The target was a DUF6968 domain-containing protein from Nocardia.

Target sequence: MSSDIDEVVIARTVQDGDHDVRIEVTDPRPDTASGGWRCTYRIDGGAARSIGGRDGLAAIYAALVEIGDDLARANDEGAHFTVFGQADLGFPARTSGTSAGAQ

Starting binder: QSLAEEGFPQAYHLFRFKLLEALQDKKKKKDNFYDGFLNVKFTYLAPPKKGKKKPAPRTLTLRIFIPEDFNINDEKQMKELRKKFEKKFEKAMQ

Here is the predicted structure of the unmutated complex.
Amino acid sequence: MSSDIDEVVIARTVQDGDHDVRIEVTDPRPDTASGGWRCTYRIDGGAARSIGGRDGLAAIYAALVEIGDDLARANDEGAHFTVFGQADLGFPARTSGTSAGAQ
Amino acid sequence: QSLAEEGFPQAYHLFRFKLLEALQDKKKKKDNFYDGFLNVKFTYLAPPKKGKKKPAPRTLTLRIFIPEDFNINDEKQMKELRKKFEKKFEKAMQ
Repeated sequence: MSSDIDEVVIARTVQDGDHDVRIEVTDPRPDTASGGWRCTYRIDGGAARSIGGRDGLAAIYAALVEIGDDLARANDEGAHFTVFGQADLGFPARTSGTSAGAQ
Repeated sequence: QSLAEEGFPQAYHLFRFKLLEALQDKKKKKDNFYDGFLNVKFTYLAPPKKGKKKPAPRTLTLRIFIPEDFNINDEKQMKELRKKFEKKFEKAMQ
């Protein structure tokens, strides 16, 4: 077992019609340049994208937000992502109005 | 925004993400929920104590029991599970 880079710690599959789309997030590591933590994510084996946070949890959360945005943009372009037949994929939404949760 | 700084919303979204992943694997021969537990692991940097600059990061693993017949589309079951996860998160943070 190699423990060098790109250890995937979060993996999910969502469906776009007949296609399985795999989403992976790597184990966050300290990032000397920023003083924080960074991980990477890939959608469907594409280019790895780097994302950071103040700790590993924050880095993973930020990656999930970015993935959610990317999938939403793809839906606007004609994709139909689902999981268990539902459009709610379970990714956190980008924060836009968090005043006390008044509904 | 105090909720965004507490870490629970972030940990809960990771938990929810892991839960959905595990439920998708139910068709496999190897059963990820064989003993009914889901592990959620993350590294968290607690706020510094008075006068301290940089606390060491903590790696936490929260274990949540998921019944074999759990129905993610049942709002009551989901709310109950969230409360159990929240209690474990709060206990880990003390």

All structures and binding outcomes here were computed predictions, not measurements.

The first step was H13Y, and the variant's predicted engagement with the target intensified. In the binder's first helix, H13 had rested against target Y61 and P92. Tyrosine kept those contacts and also reached G90 and F91 in the target's loop, while binder F17 picked up target A11 and I23. The larger ring probably spanned the space between the target's helix and loop more fully. H13Y was carried forward.

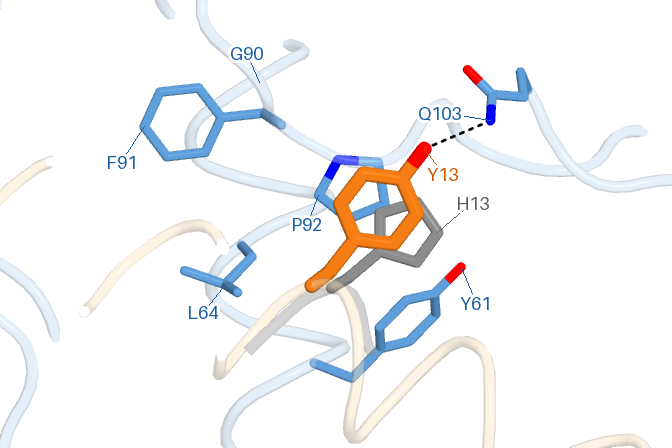
H13Y with target Y61, G90, F91 and P92, showing the old side chain in gray, the new one in orange and target residues in blue. Throughout, dashed lines are the polar contacts of just the one model drawn; a bond that most other predictions lack is treated as absent in the text.

Step two was E6L+L45F, which I read as a large loss in predicted affinity. Binder E6, in the first helix, had made no lasting contact, while L45, in the first strand, had lain against target D55 and hydrogen-bonded to it through the backbone. The variant could not be placed reliably on the target. A bulkier ring may have disturbed that close approach, but removing the charge at position 6 could also have mattered. Neither change was kept.

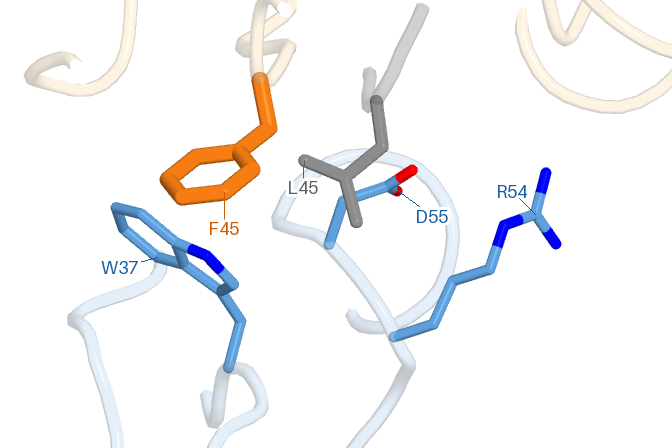
L45F with target W37, R54 and D55.

For K27E+T43N, in step three, the modelled strength of binding grew. Binder K27 had formed no stable contact from the first helix, whereas E27 lay against target F84. In the first strand, N43 did what threonine had done, touching target W37 and pairing backbone to backbone with G56 and L57. Such bonds can survive a side-chain swap because they use only main-chain atoms. Binder L14 also gained contact with target L57, and L45 gained a backbone hydrogen bond to target R54. Both changes were carried forward, with no way to divide the credit.

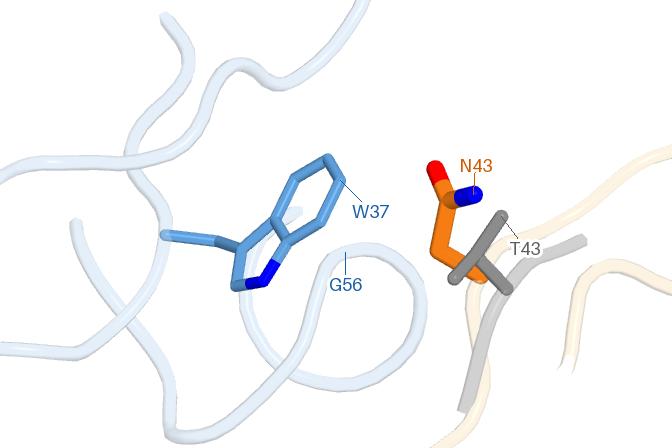
T43N with target W37 and G56.

With Y13L, in step four, predicted engagement faded sharply. Leucine still touched target Y61 and P92 and added L64, but it gave up G90 and F91. The salt bridge from binder R16 to target D88 went too, as did the contact between binder Q10 and target A58. Hydrophobicity alone seemed insufficient here, and tyrosine's reach and flat face probably suited the loop better. Y13 stayed.

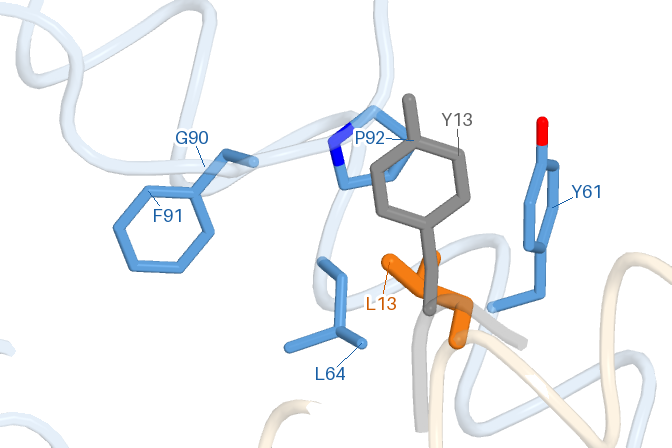
Y13L with target Y61, L64, G90, F91 and P92.

My read on step five, Q10I, was a steep drop in expected affinity. From the binder's first helix, Q10 had lain across L57, A58 and Y61 of the target's helix. With isoleucine, no convincing complex emerged. A side chain that branches next to the backbone may have fitted this spot poorly, and it also lacked glutamine's polar tip. The change was dropped.

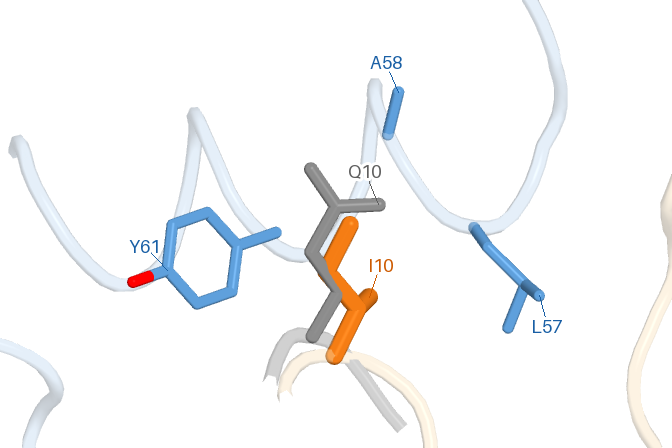
Q10I with target L57, A58 and Y61.

For Q10V+F17L, in step six, computed binding weakened greatly. Valine put another branched residue at binder position 10. Leucine removed the ring of F17, which had sat in the same helix and touched target I10, A11, R12, I23, L64 and F91. The variant's position on the target was uncertain. Shrinking such a well-surrounded side chain could have left a cavity, but the previous step made position 10 an equally plausible cause. Both changes were discarded.

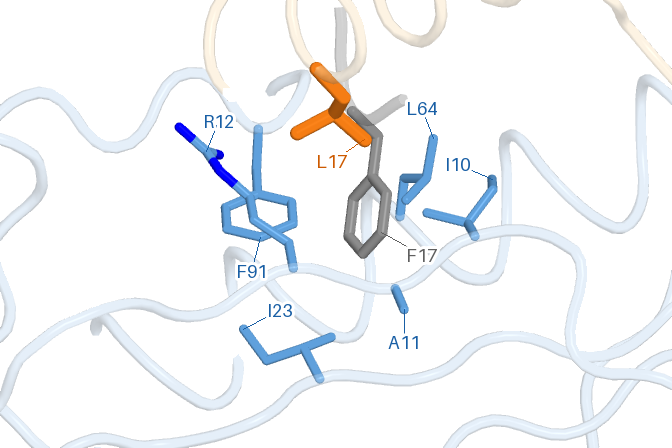
F17L with target I10, A11, R12, I23, L64 and F91.

Step seven tried Q10M, and predicted engagement fell off steeply. Methionine, unbranched like glutamine, kept the contacts with target L57, A58 and Y61. Farther along the helix, however, binder L14 lost target L57, F17 lost target I23, and E21 lost target R12. Branching therefore could not be the whole story at position 10. Every replacement had lacked the amide, which suggested that polarity mattered, although no hydrogen bond from Q10 was seen to explain it. Glutamine was retained.

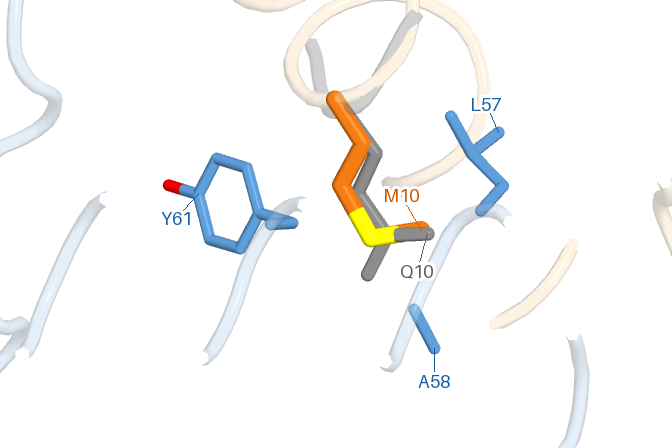
Q10M with target L57, A58 and Y61.

Step eight, L14V+Y44M, looked to me like a loss in predicted affinity. In the binder's helix, V14 kept leucine's contacts with target L57 and I60. In the strand, M44 settled against target L57, where tyrosine had only grazed R54, D55 and L57. Binder E6 gained a salt bridge to target R54, but F17 lost target A11 and I23. The shorter valine may have supported the neighboring packing less well, though the two changes were not separated. Neither was adopted.

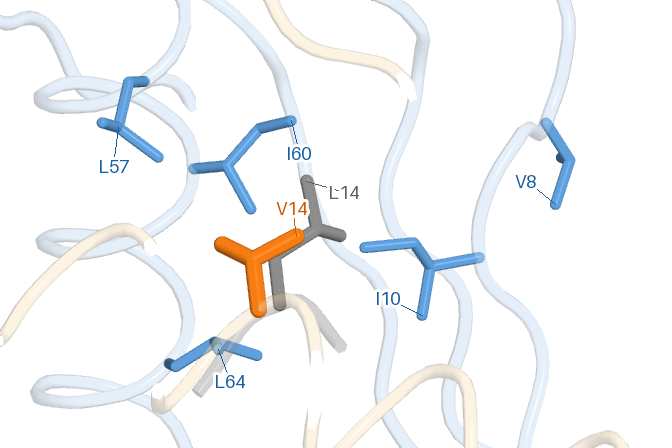
L14V with target V8, I10, L57, I60 and L64.

For L23M+Y44R, in step nine, the modelled strength of binding shrank considerably. Binder L23 had rested on target F84 from the first helix, and methionine did not hold that contact. R44 formed a salt bridge with target D55, and binder E6 formed one with target R54. Meanwhile binder R16 lost its bridge to target D88, and F17 again lost target A11 and I23. The new charge pairs, perhaps weakened by exposure to water, apparently did not make up for the losses. The pair was set aside.

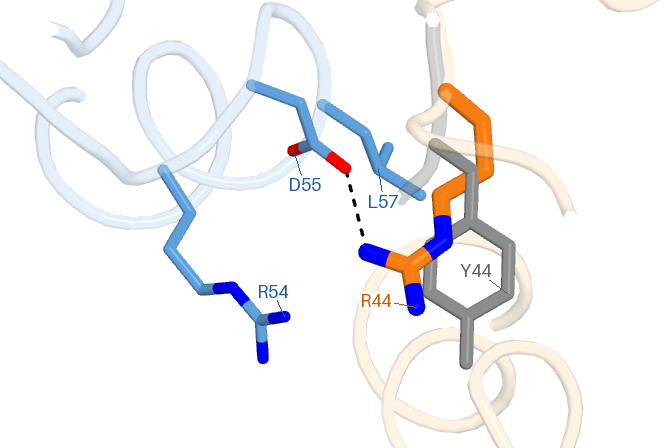
Y44R with target R54, D55 and L57.

In step ten, F42D, predicted engagement dropped heavily. F42, in the binder's first strand, had covered target L57, and the variant had no dependable bound arrangement. Aspartate probably removed a hydrophobic partner for that leucine while putting a charge where it would be costly to bury. It is also a poor strand former. F42 remained.

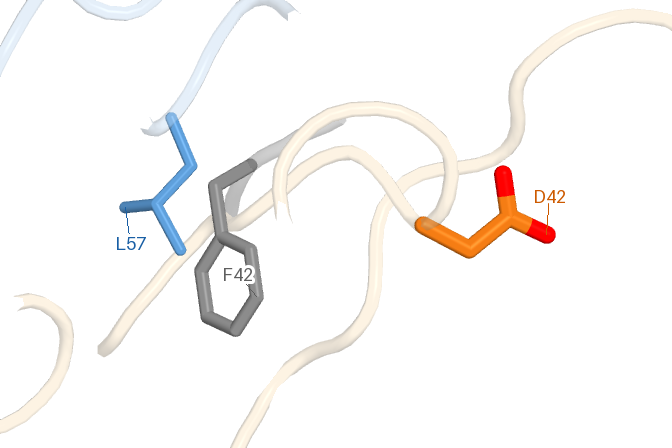
F42D with target L57, the variant laid onto the earlier design's pose.

I read step eleven, P9D+A11L, as a major loss of expected affinity. Both positions lay in the binder's first helix, where P9 had brushed target Y61 and A11 had sat against target L57. No reliable complex was obtained. Leucine may have been too large for alanine's space, or replacing proline may have altered the local backbone. Both changes were rejected.

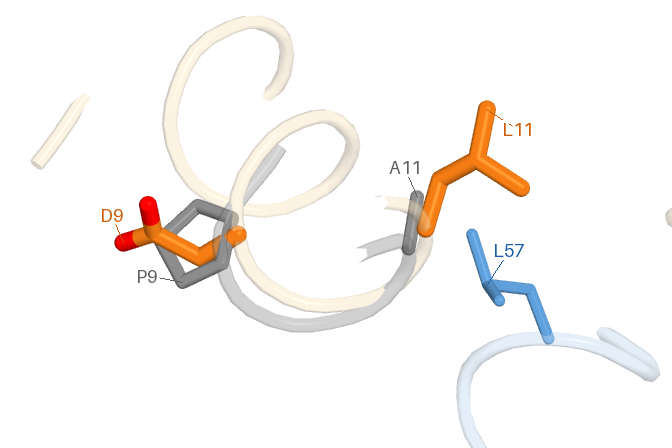
P9D+A11L with target L57.

For Q24V, in step twelve, computed binding became much weaker. From the binder's first helix, Q24 had hydrogen-bonded to the backbone of target T13 while lying against F84. Valine kept the F84 contact but had no polar group to make the bond. Binder Y13 also lost target G90 and F91, and L14 lost target L57. The amide probably helped hold the whole helix in register along the target's strand. Q24 was kept.

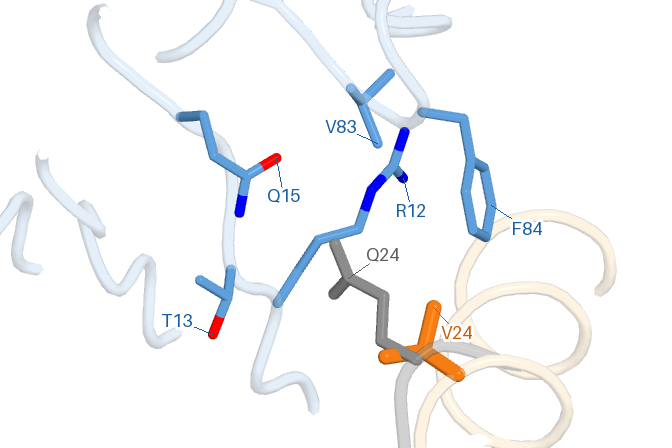
Q24V with target R12, T13, Q15, V83 and F84.

With F17Y+Y44R, in step thirteen, predicted engagement declined sharply. The first change added a hydroxyl to the binder ring that nestled among target I10, I23, L64 and F91. The second put a charge on the binder's strand near target R54 and D55. The model found no trustworthy placement. A hydroxyl could have been hard to accommodate in that largely nonpolar pocket, but Y44R had also been part of an earlier loss, so the cause stayed open. Neither change was retained.

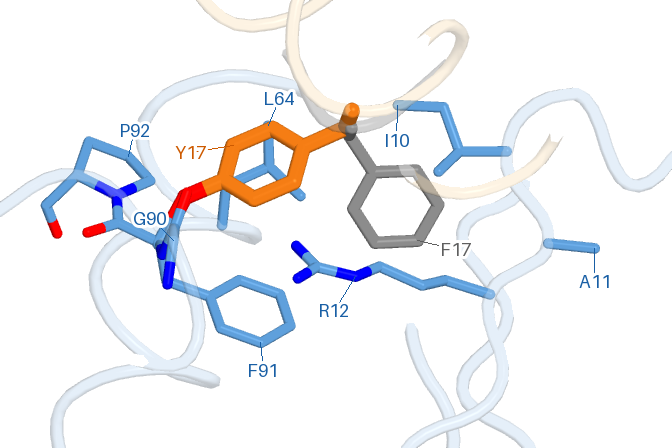
F17Y with target I10, A11, R12, L64, G90, F91 and P92.

My reading of step fourteen, A11F+Y13M, was a large fall in predicted affinity. Phenylalanine added bulk where binder A11 had met target L57, and methionine removed the binder ring that had reached target Y61, G90, F91 and P92. Again the complex was poorly defined. This fitted a preference for a small residue at position 11 and an aromatic one at 13, without testing either separately. The best design so far stood.

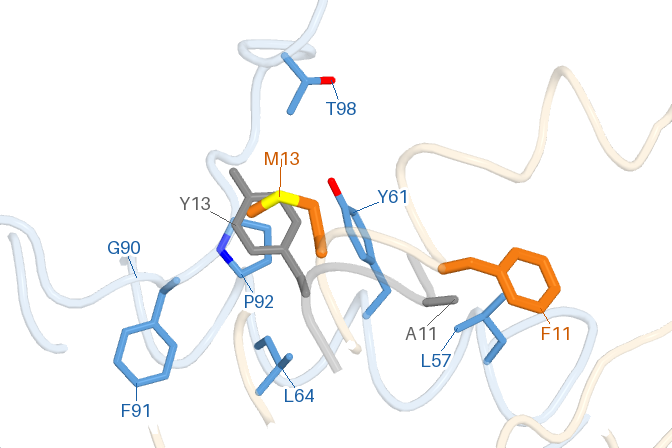
A11F+Y13M with target L57, Y61, L64, G90, F91 and P92.

For K41R+Y44V, in step fifteen, the modelled strength of binding rose. Both changes lay in the binder's first strand. K41 had only skimmed target D6, and arginine made no persistent contact. V44 sat against target L57, replacing tyrosine's glancing contacts. Binder E6 gained the salt bridge to target R54, while L45 lost its backbone bond to that residue. Valine is compact and favors strands, which may have helped. Still, the L57 contact and the salt bridge had both appeared with L14V+Y44M, so they did not explain the gain by themselves. Both changes were carried forward.

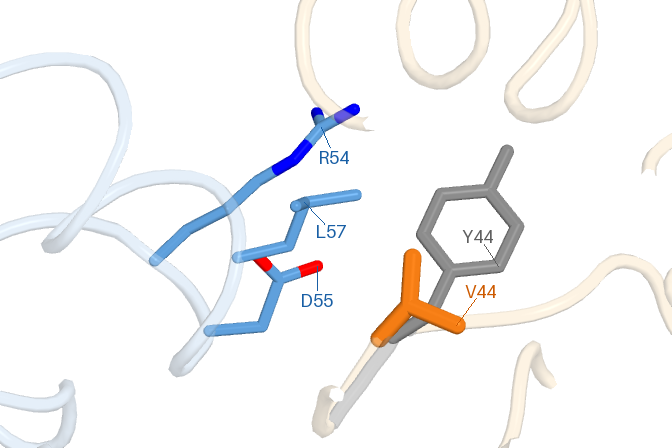
Y44V with target R54, D55 and L57.

Step sixteen combined Q24Y+P57L, and predicted engagement faded markedly. Binder Y24 touched target T13 and hydrogen-bonded to Q15, giving up glutamine's bond to the T13 backbone and its contact with F84. In the binder's second strand, P57 no longer had a stable contact, and leucine reached target W37. Elsewhere, binder Y13 and R16 both lost target G90, and F17 lost target A11. The new contacts apparently did not offset a less well seated helix, and the pair was dropped.

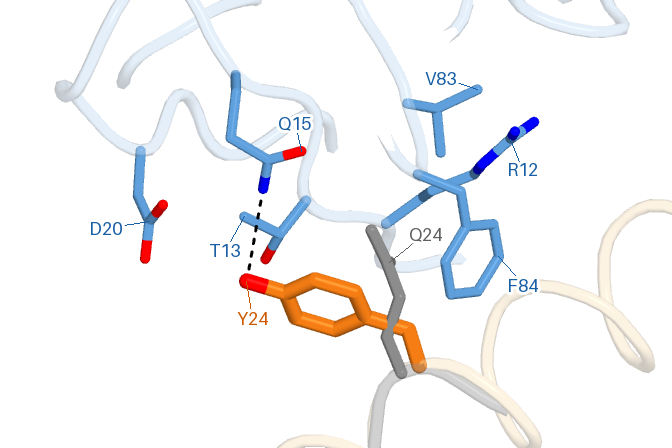
Q24Y with target R12, T13, Q15, D20, V83 and F84.

I took step seventeen, L3H+L45H, as a severe loss in computed affinity. Binder L3, in the first helix, had grazed target R54. Binder L45 had lain against that arginine while bonding to target D55 through the backbone. The variant had no credible docked position. Histidine may have matched the nonpolar stem of arginine less well than leucine did, but either change could have been responsible. Both leucines stayed.

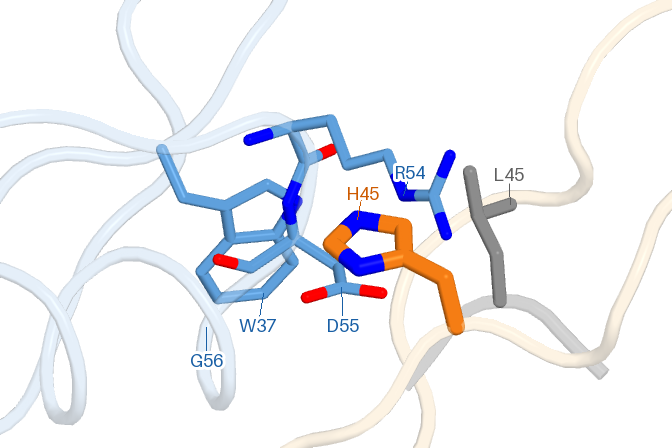
L45H with target W37, R54, D55 and G56, the variant laid onto the earlier design's pose.

For Q24Y alone, in step eighteen, predicted binding weakened substantially. Tyrosine made only slight contact with target F84, and the bond to the T13 backbone was gone. Binder Y13 and R16 lost target G90, and R16 also lost its salt bridge to target D88. As with valine, removing the amide went together with a looser hold on the target's loop, which supported an anchoring role for Q24. The change was not kept.

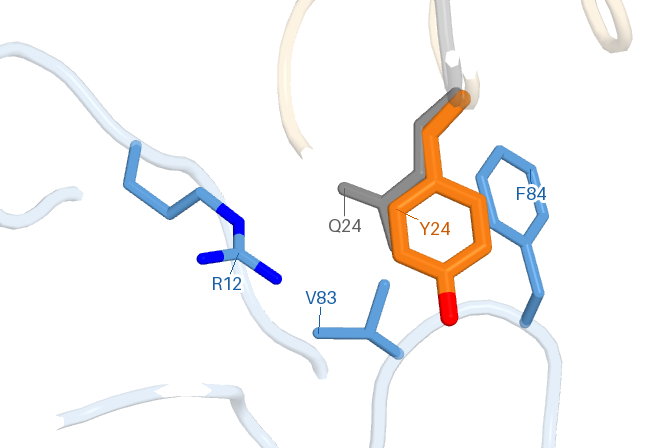
Q24Y with target R12, V83 and F84, the old binder laid onto the new pose.

With P57L alone, in step nineteen, predicted engagement intensified. Proline had touched target W37 in the starting design but no longer did so consistently in the best design so far. Leucine restored that contact, probably because its longer nonpolar side chain reached the indole ring more easily. This also pointed to Q24Y as the source of the loss in step sixteen. P57L was kept.

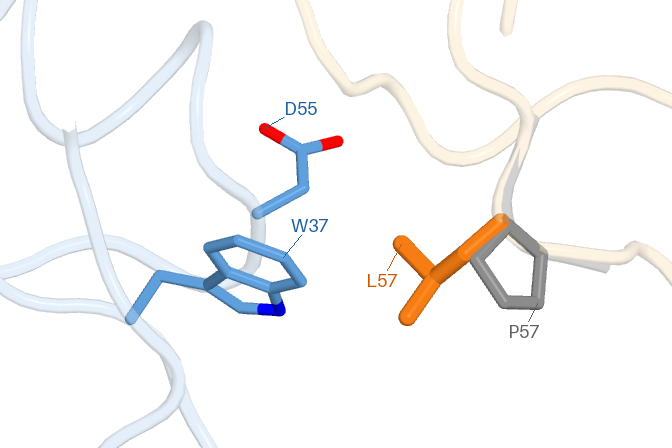
P57L with target W37 and D55.

The best design overall carried H13Y+K27E+K41R+T43N+Y44V+P57L. It was predicted to bind far better than the starting design, and its interface was modelled with confidence.

Final binder: QSLAEEGFPQAYYLFRFKLLEALQDKEKKKDNFYDGFLNVRFNVLAPPKKGKKKPALRTLTLRIFIPEDFNINDEKQMKELRKKFEKKFEKAMQ

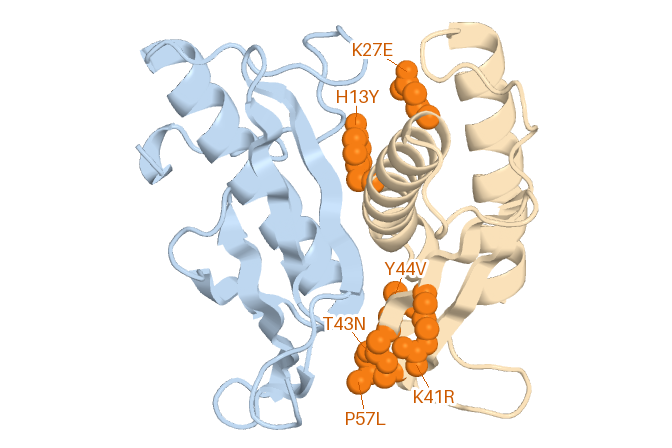
The whole final complex, with the target in pale blue, the binder in pale orange and the side chains that differ from the start as orange spheres.

Taken together, the predictions favored a binder helix with glutamine at 10 against target L57, A58 and Y61, tyrosine at 13 reaching the G90 to P92 loop, and glutamine at 24 bonding to the target's T13 backbone. Phenylalanine at 17 filled the pocket around target I10, I23, L64 and F91, supported by a small A11 and leucines at 14 and 23, although these positions were only changed in pairs. Binder L20, L23 and E27 met target F84, while E6 and R16 paired with target R54 and D88.

On the binder's strands, the predictions favored backbone hydrogen bonds from positions 43 and 45 to the target's D55 to L57 stretch, hydrophobic F42 and V44 against target L57, and leucine at 57 against target W37. The clearest things to avoid were nonpolar replacements for Q10, leucine in place of Y13, loss of the Q24 amide and aspartate at 42. Paired changes also cautioned against bulk at 11, rings at 45, and trading established packing for a new salt bridge.